# Side-chain swaps in a minibinder against MntR

The target is the bacterial transcriptional regulator MntR.

Target sequence: MENNHVKLSQSLEDYLEMVHMLRLANGIARVKDIAAALSVKMPSVAKAILELKKLGLVTQEPYSGVELTEEGRKAAADVLNRHILLKGFLIRLGVSEAIADKDACCMEHILSAETLSTIEDFMKKGNEGVVAKKANALKAKKGK

Starting binder sequence: QSLIEDLVDRILDDAAWALIQAYEYVEENLGDDALEILDELAEEFGDEVEDEAERVLREERERREAAQ

A model of the two together, with the target as the first chain:
Amino acid sequence: MENNHVKLSQSLEDYLEMVHMLRLANGIARVKDIAAALSVKMPSVAKAILELKKLGLVTQEPYSGVELTEEGRKAAADVLNRHILLKGFLIRLGVSEAIADKDACCMEHILSAETLSTIEDFMKKGNEGVVAKKANALKAKKGK
Amino acid sequence: QSLIEDLVDRILDDAAWALIQAYEYVEENLGDDALEILDELAEEFGDEVEDEAERVLREERERREAAQ
């Protein structure tokens, strides 16, 4: 029920996303790997993990490293969705894929909800020609 | 991954959880002055642990290369 509407700090979102990515890549998110990937020291990781644990987003199991809870996976997915939106926006503006990915990583944590919503609406309108053609074709089939 | 690398990983994970538990205890039972003290001790502890871990891993690599 409790919504994560209270914005996670940029660093907490970075930690949450990194836990997710390390588990996908290695099967385990170790504190040393989190620290190395984010260029921070062990105490910084420890404090972040405690905060994420207090928010119900992560747990630790012996020998399993840092794990995401269901709410943690949802929050990590939200960060990823912002990345996908922003990367797509930058690519549409003509930015190369590599640079768009890098810049989206920086932007996904700092933009306000209003800005993200506006970008999303802009992207939906730009995609209307392609999506509308596909949707109209599908509706024609179902209308029979 | 070598046995030495596995042991270093395990020690680093245990050290991290000790810090997490210390922060949790201080936040629940003590005040902000104690948190600031813990921050200072934890940074010093973390630096020492990471420096020693790096040294052990470097020495292990050097021994393995010398044995080739």

All structures and binding outcomes here are computational predictions, and none has been measured.

## 1. Positions 17 and 19

The first step swaps binder tryptophan 17 to leucine and leucine 19 to tyrosine. The pair is predicted to be harmless but no improvement, so the starting design remains the template, the best design so far. Leu17 only grazes target Gln60, where tryptophan packed, while Tyr19 keeps target Met42 and Pro43 and adds Ala46. Gains and losses may roughly cancel.

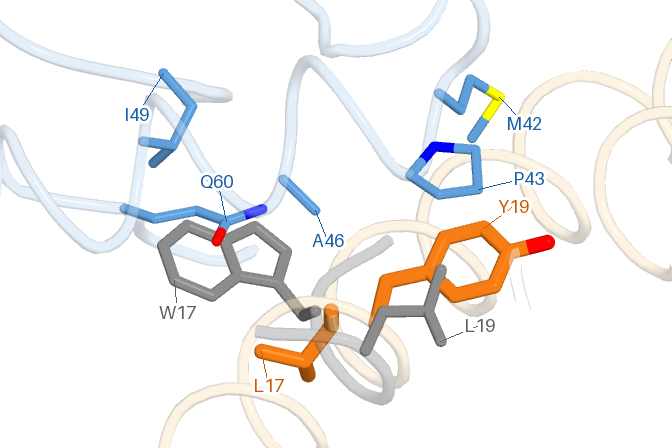
Leucine 19 to tyrosine and tryptophan 17 to leucine, with old side chains gray, new ones orange, and target residues including Met42, Pro43 and Gln60 blue. Only one of the repeated predictions is pictured each time, with dashes for its possible hydrogen bonds; the text goes by what most predictions agree on, which may be fewer bonds.

## 2. Positions 12 and 14

Swapping leucine 12 to glutamine and aspartate 14 to methionine scores far above the template. Leu12 lay against target Lys32 and Met42, whereas Gln12 hydrogen-bonds to the lysine. Met14 brushes target Pro62, where aspartate had no lasting contact. An amide plausibly suits lysine's charged tip, and methionine the nonpolar proline ring, but neither swap is tested alone. Both enter the new template.

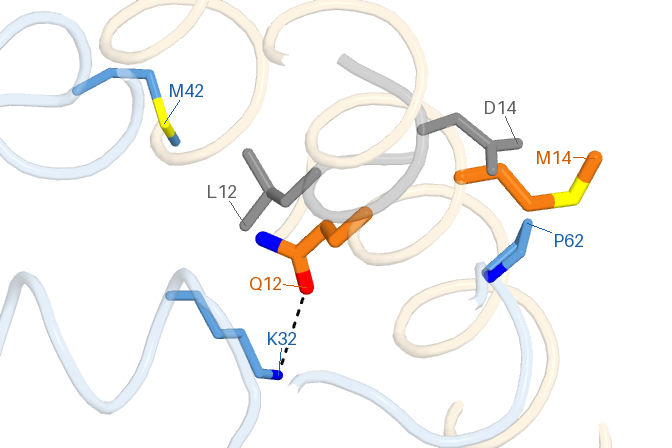
Leucine 12 to glutamine and aspartate 14 to methionine, with target Lys32, Met42 and Pro62.

## 3. Positions 9, 41 and 43

Aspartate 9 to leucine, leucine 41 to isoleucine and glutamate 43 to asparagine are together predicted to be harmful. Leu9 still touches target Arg30 but cannot form aspartate's salt bridges to Arg30 and Lys32, and binder Gln12 loses its hydrogen bond. On the second helix, Asn43 gives up target Lys41, while position 41 stays out of contact. Lost charge pairing is a likely cost.

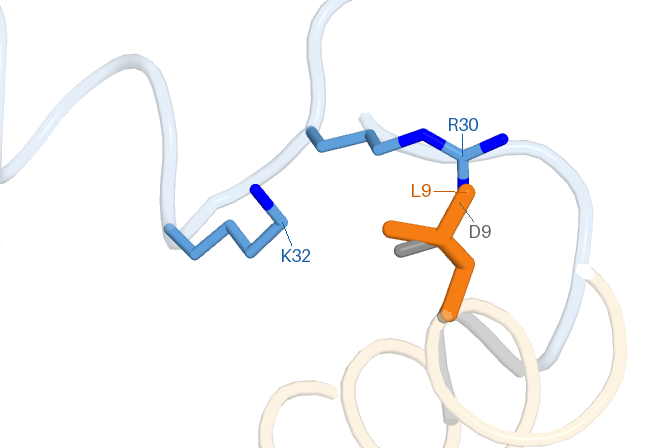
Aspartate 9 to leucine, beside target Arg30 and Lys32.

## 4. Positions 6 and 24

With aspartate 6 to arginine and glutamate 24 to glutamine, the design scores below the template. Neither residue at position 6 holds a target contact, and both at position 24 rest on target Leu50. Apart from binder Glu43 leaving target Pro43, the contacts offer little explanation.

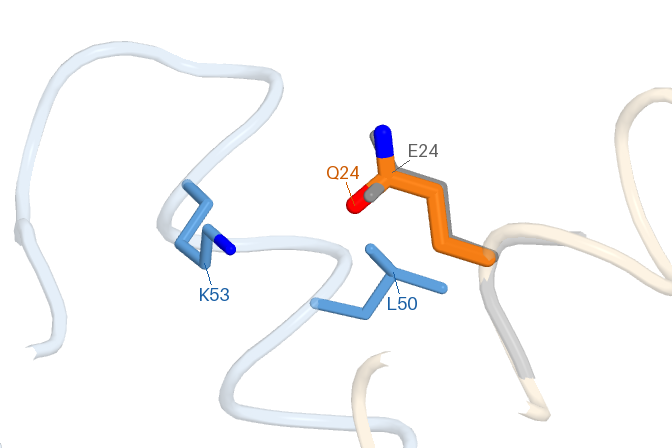
Glutamate 24 to glutamine, with target Leu50 and Lys53.

## 5. Positions 19, 23 and 24

This step swaps leucine 19 to arginine, tyrosine 23 to arginine and glutamate 24 to methionine, and scores far below the template. The old side chains covered target Met42, Pro43, Ala46, Lys47 and Leu50; the variant cannot be placed reliably. Two arginines may be ill suited to a largely nonpolar surface bordered by lysines.

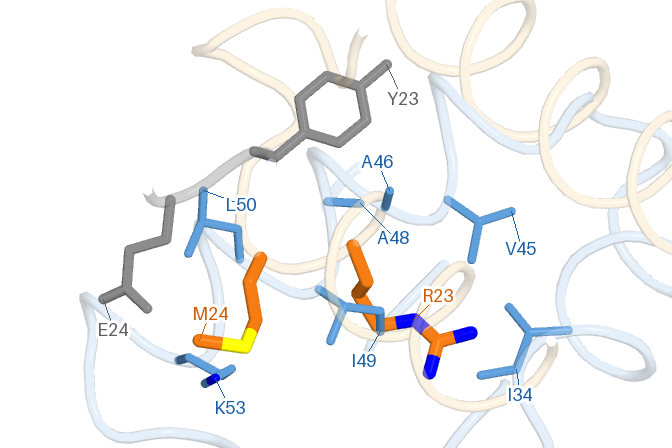
Tyrosine 23 to arginine and glutamate 24 to methionine, overlaid on the template's pose near target Ala46, Ile49, Leu50 and Lys53.

## 6. Positions 2, 16 and 24

Serine 2 to threonine, alanine 16 to glycine and glutamate 24 to glutamine score below the template. Ala16 sat against target Val31, which glycine only skims, and binder Asp9 loses its salt bridge to target Arg30. Contacts at positions 2 and 24 are unchanged. Glycine removes a packing methyl group and tends to loosen helices, either of which could contribute.

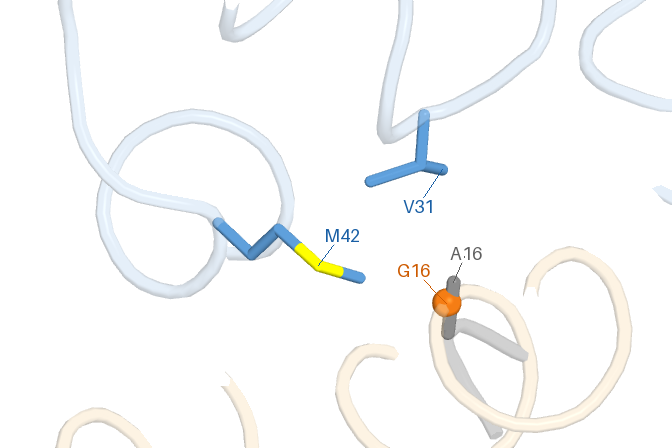
Alanine 16 to glycine, with target Val31 and Met42.

## 7. Positions 13, 14 and 21

The combination of aspartate 13 to leucine, methionine 14 to glutamate and glutamine 21 to phenylalanine is predicted to be very harmful. No dependable binding arrangement emerges. Binder Met14 and Gln21 made only glancing contacts, but Asp13 formed a salt bridge with target Arg30, so removing that charge is one plausible cause.

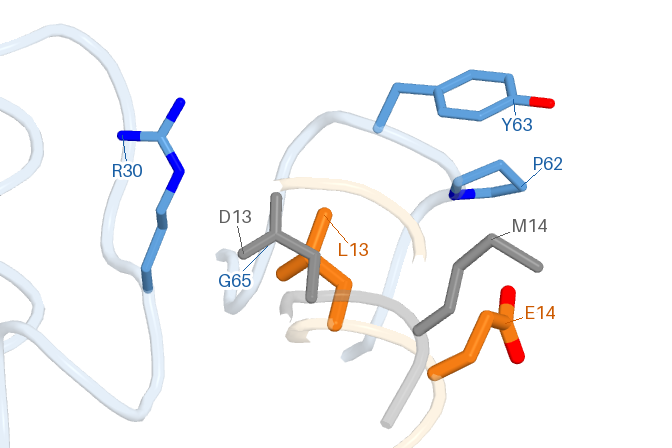
Aspartate 13 to leucine and methionine 14 to glutamate, near target Arg30, Pro62 and Tyr63.

## 8. Positions 9, 23 and 42

Swapping aspartate 9 to tyrosine, tyrosine 23 to tryptophan and alanine 42 to tryptophan scores far below the template. The binder's placement becomes uncertain. Tyr9 cannot replace the salt bridges to target Arg30 and Lys32, and since both other positions lay near target Pro43, two tryptophans may crowd that area.

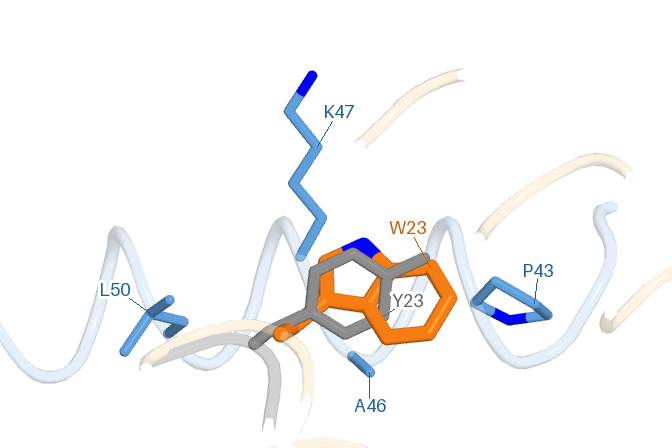
Tyrosine 23 to tryptophan, with target Pro43, Ala46, Lys47 and Leu50.

## 9. Positions 9, 12 and 13

Aspartate 9 to tryptophan, glutamine 12 to isoleucine and aspartate 13 to tryptophan are predicted to be strongly harmful. The original trio met target Arg30 and Lys32 through salt bridges and a hydrogen bond. Bulky hydrophobic replacements offer no oxygen to those charges, which may explain why no convincing complex is found.

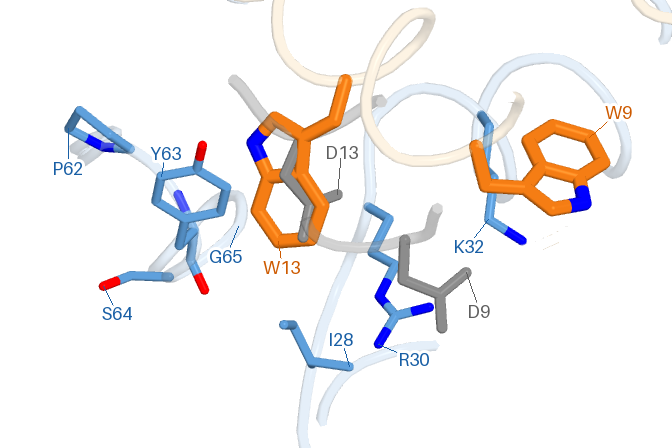
Aspartate 13 to tryptophan and aspartate 9 to tryptophan, near target Arg30, Lys32 and Tyr63.

## 10. Positions 12, 14 and 38

A variant carrying glutamine 12 to aspartate, methionine 14 to glutamate and leucine 38 to phenylalanine scores far below the template. Yet Asp12 turns the hydrogen bond to target Lys32 into a salt bridge, and Glu14 gains a hydrogen bond to target Tyr63. Position 38 stays off the interface, while binder Glu43 loses target Lys41. These mostly attractive contacts do not explain the drop.

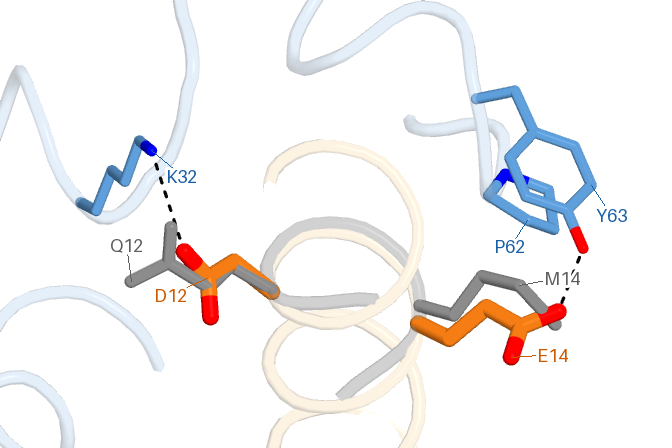
Glutamine 12 to aspartate and methionine 14 to glutamate, with target Lys32, Pro62 and Tyr63.

## 11. Positions 3, 20 and 24

Leucine 3 to glutamate, isoleucine 20 to threonine and glutamate 24 to glutamine are together predicted to be helpful, and all three join the template. Ile20 packed against target Ala46, Ile49 and Leu50; the smaller Thr20 keeps Leu50 and hydrogen-bonds to the Ala46 backbone. Position 3 remains out of contact, and Gln24 stays on target Leu50.

Elsewhere, binder Asp6 gains a salt bridge to target Arg30, although binder Gln12 loses its hydrogen bond and Tyr23 some packing. Because Gln24 also appeared in two lower-scoring variants, Thr20 or Glu3 seems the likelier source of the gain.

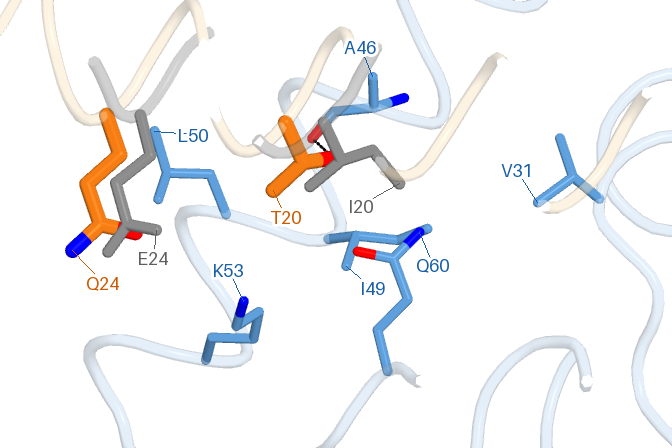
Isoleucine 20 to threonine and glutamate 24 to glutamine, near target Ala46, Ile49 and Leu50.

## 12. Positions 20 and 27

Swapping threonine 20 to tyrosine and glutamate 27 to tyrosine scores far below the new template. Tyr20 spreads over target Ile49, Leu50, Lys53 and Gln60 but forfeits the backbone hydrogen bond. Tyr27 trades a salt bridge with target Lys54 for packing on Leu50, and binder Asp6 loses its bridge too. The wider packing apparently fails to repay these polar losses.

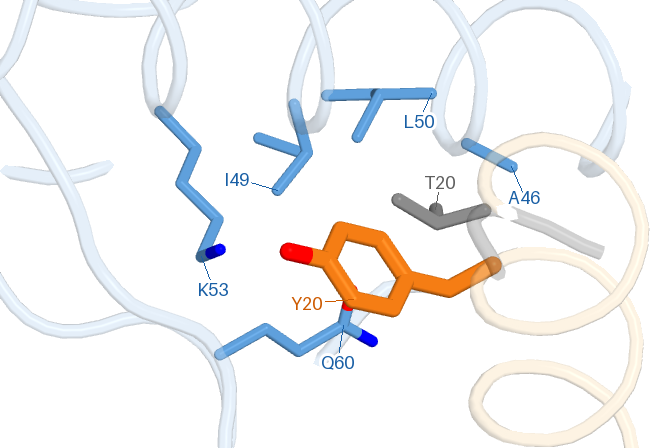
Threonine 20 to tyrosine, among target Ala46, Ile49, Leu50, Lys53 and Gln60.

## 13. Positions 6 and 14

Aspartate 6 to glutamine with methionine 14 to valine is predicted to be harmful. Neutral Gln6 loses the salt bridge to target Arg30. In this template Met14 lies against target Pro62 and Tyr63, with a backbone hydrogen bond to Pro62; the shorter valine keeps only the proline packing. Either swap could be responsible.

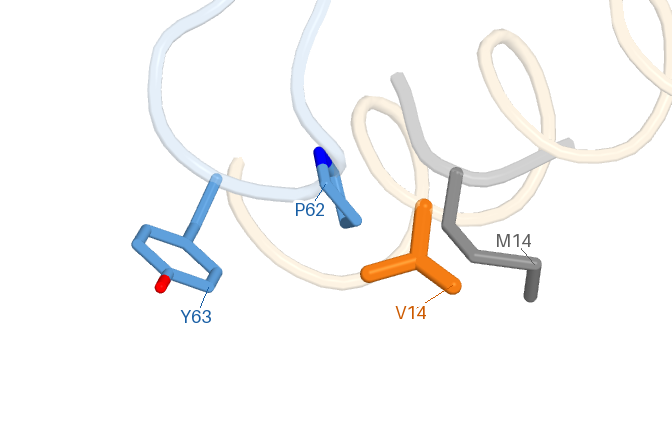
Methionine 14 to valine, beside target Pro62 and Tyr63.

## 14. Positions 16 and 20

With alanine 16 to glutamate and threonine 20 to arginine, the design scores far below the template. Its position on the target is unresolved. The small originals fitted against target Val31, Met42, Ala46 and Leu50, a nonpolar surface that probably accommodates long, charged side chains poorly.

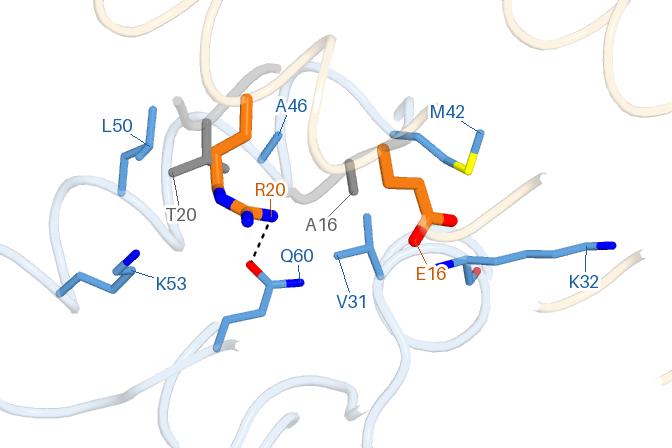
Threonine 20 to arginine and alanine 16 to glutamate, near target Val31, Met42, Ala46 and Leu50.

## 15. Positions 14, 16 and 29

Methionine 14 to glutamate, alanine 16 to glycine and asparagine 29 to glutamate are predicted to be very harmful, leaving no trustworthy model of the complex. Binder Asn29 had no stable contact. Suspicion therefore falls on losing methionine's fit against target Pro62 and Tyr63 and alanine's against Val31 and Met42.

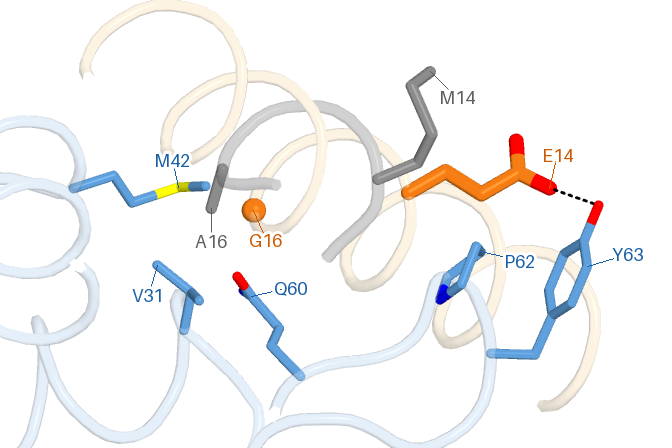
Alanine 16 to glycine and methionine 14 to glutamate, with target Val31, Met42, Pro62 and Tyr63.

## 16. Positions 9, 10 and 27

This step swaps aspartate 9 to tyrosine, arginine 10 to glutamine and glutamate 27 to leucine, and scores far below the template. Tyr9 keeps its packing but loses the salt bridge to target Lys32. Gln10 drops a hydrogen bond to the backbone of target Tyr63, and Leu27 the bridge to target Lys54. Removing like-charge approaches to target Arg30 and Glu51 seems insufficient compensation.

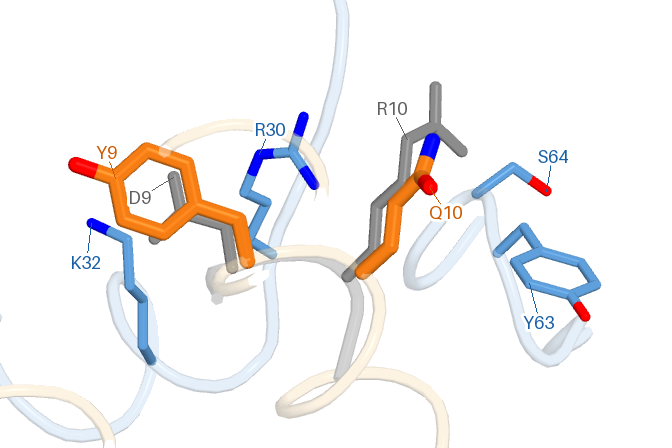
Arginine 10 to glutamine and aspartate 9 to tyrosine, near target Arg30, Lys32 and Tyr63.

## 17. Positions 6, 9 and 19

Together, aspartate 6 to threonine, aspartate 9 to glutamine and leucine 19 to phenylalanine are predicted to be strongly harmful. The aspartates' salt bridges to target Arg30 and Lys32 disappear, though Gln9 hydrogen-bonds to the arginine. Phe19 retains target Met42 but not Pro43. Polarity without charge may be too little for this basic patch.

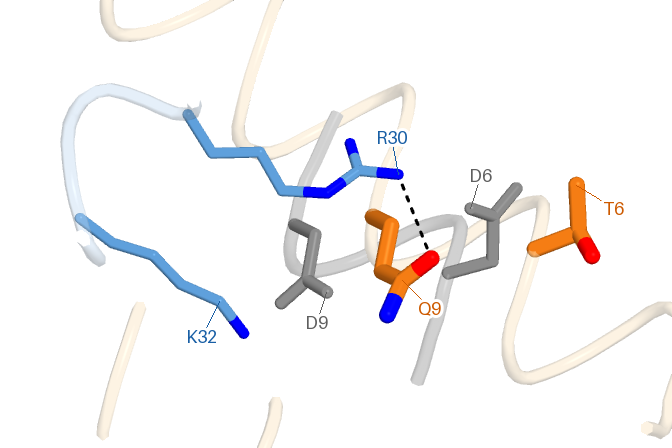
Aspartate 9 to glutamine and aspartate 6 to threonine, with target Arg30 and Lys32.

## 18. Positions 16, 23 and 27

Swapping alanine 16 to leucine, tyrosine 23 to valine and glutamate 27 to aspartate scores far below the template. No reliable complex is available to show why. Leucine may overfill the space beside target Val31 and Met42, while the shorter Val23 and Asp27 may fail to reach their former target partners, Lys47 and Lys54.

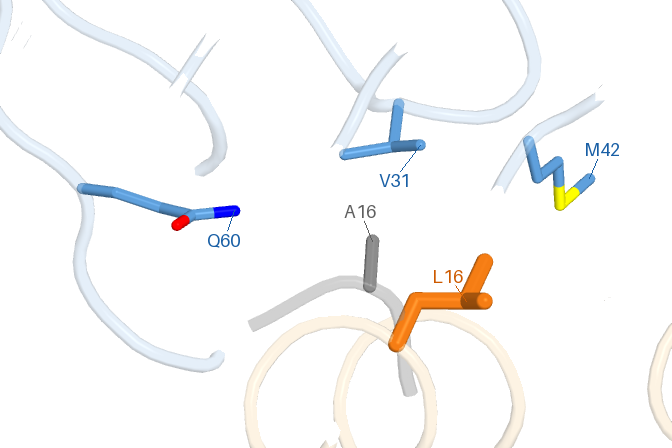
Alanine 16 to leucine, with target Val31, Met42 and Gln60.

## What MntR wants from a binder

The best design comes from step 11 and scores far above the start. It carries Gln12 and Met14 from step 2, plus Glu3, Thr20 and Gln24.

Final binder sequence: QSEIEDLVDRIQDMAAWALTQAYQYVEENLGDDALEILDELAEEFGDEVEDEAERVLREERERREAAQ

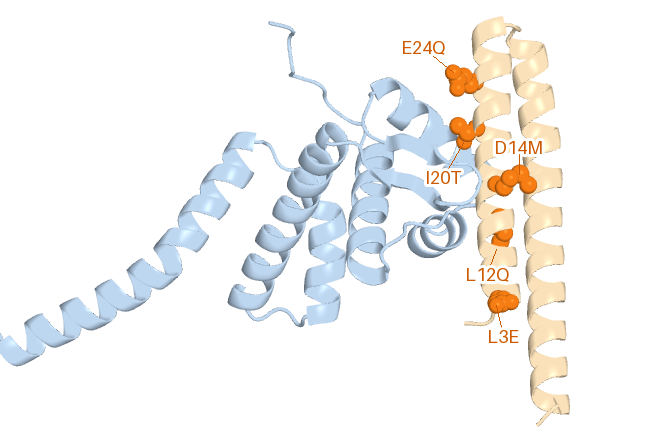
The final complex, with the target pale blue, the binder pale orange and side chains that differ from the start as orange spheres.

The predictions favor an interface carried mainly by the binder's first helix, although every step combines swaps, so individual preferences remain inferences. Acidic side chains at positions 6, 9 and 13 pair with target Arg30 and Lys32. Binder Arg10 and the flexible, nonpolar Met14 meet the target loop around Pro62 and Tyr63.

In the middle of the helix, the predictions favor small residues: alanine at 16 against target Val31 and Met42, and threonine at 20 against Ala46 and Leu50. Binder positions 17, 19 and 23 supply hydrophobic packing, with some latitude at 17 and 19. Binder Glu27, joined by Asp39 and Glu50 on the second helix, provides further acids, pairing with target Lys54, Lys47 and Lys41 respectively.

The predictions disfavor neutralizing the aspartate cluster, putting glycine or larger residues at 16, placing tyrosine or arginine at 20, and adding arginines along the central contact face. Extra acid is no general remedy: every variant with glutamate at 14 scores far below its template, even when new polar contacts appear.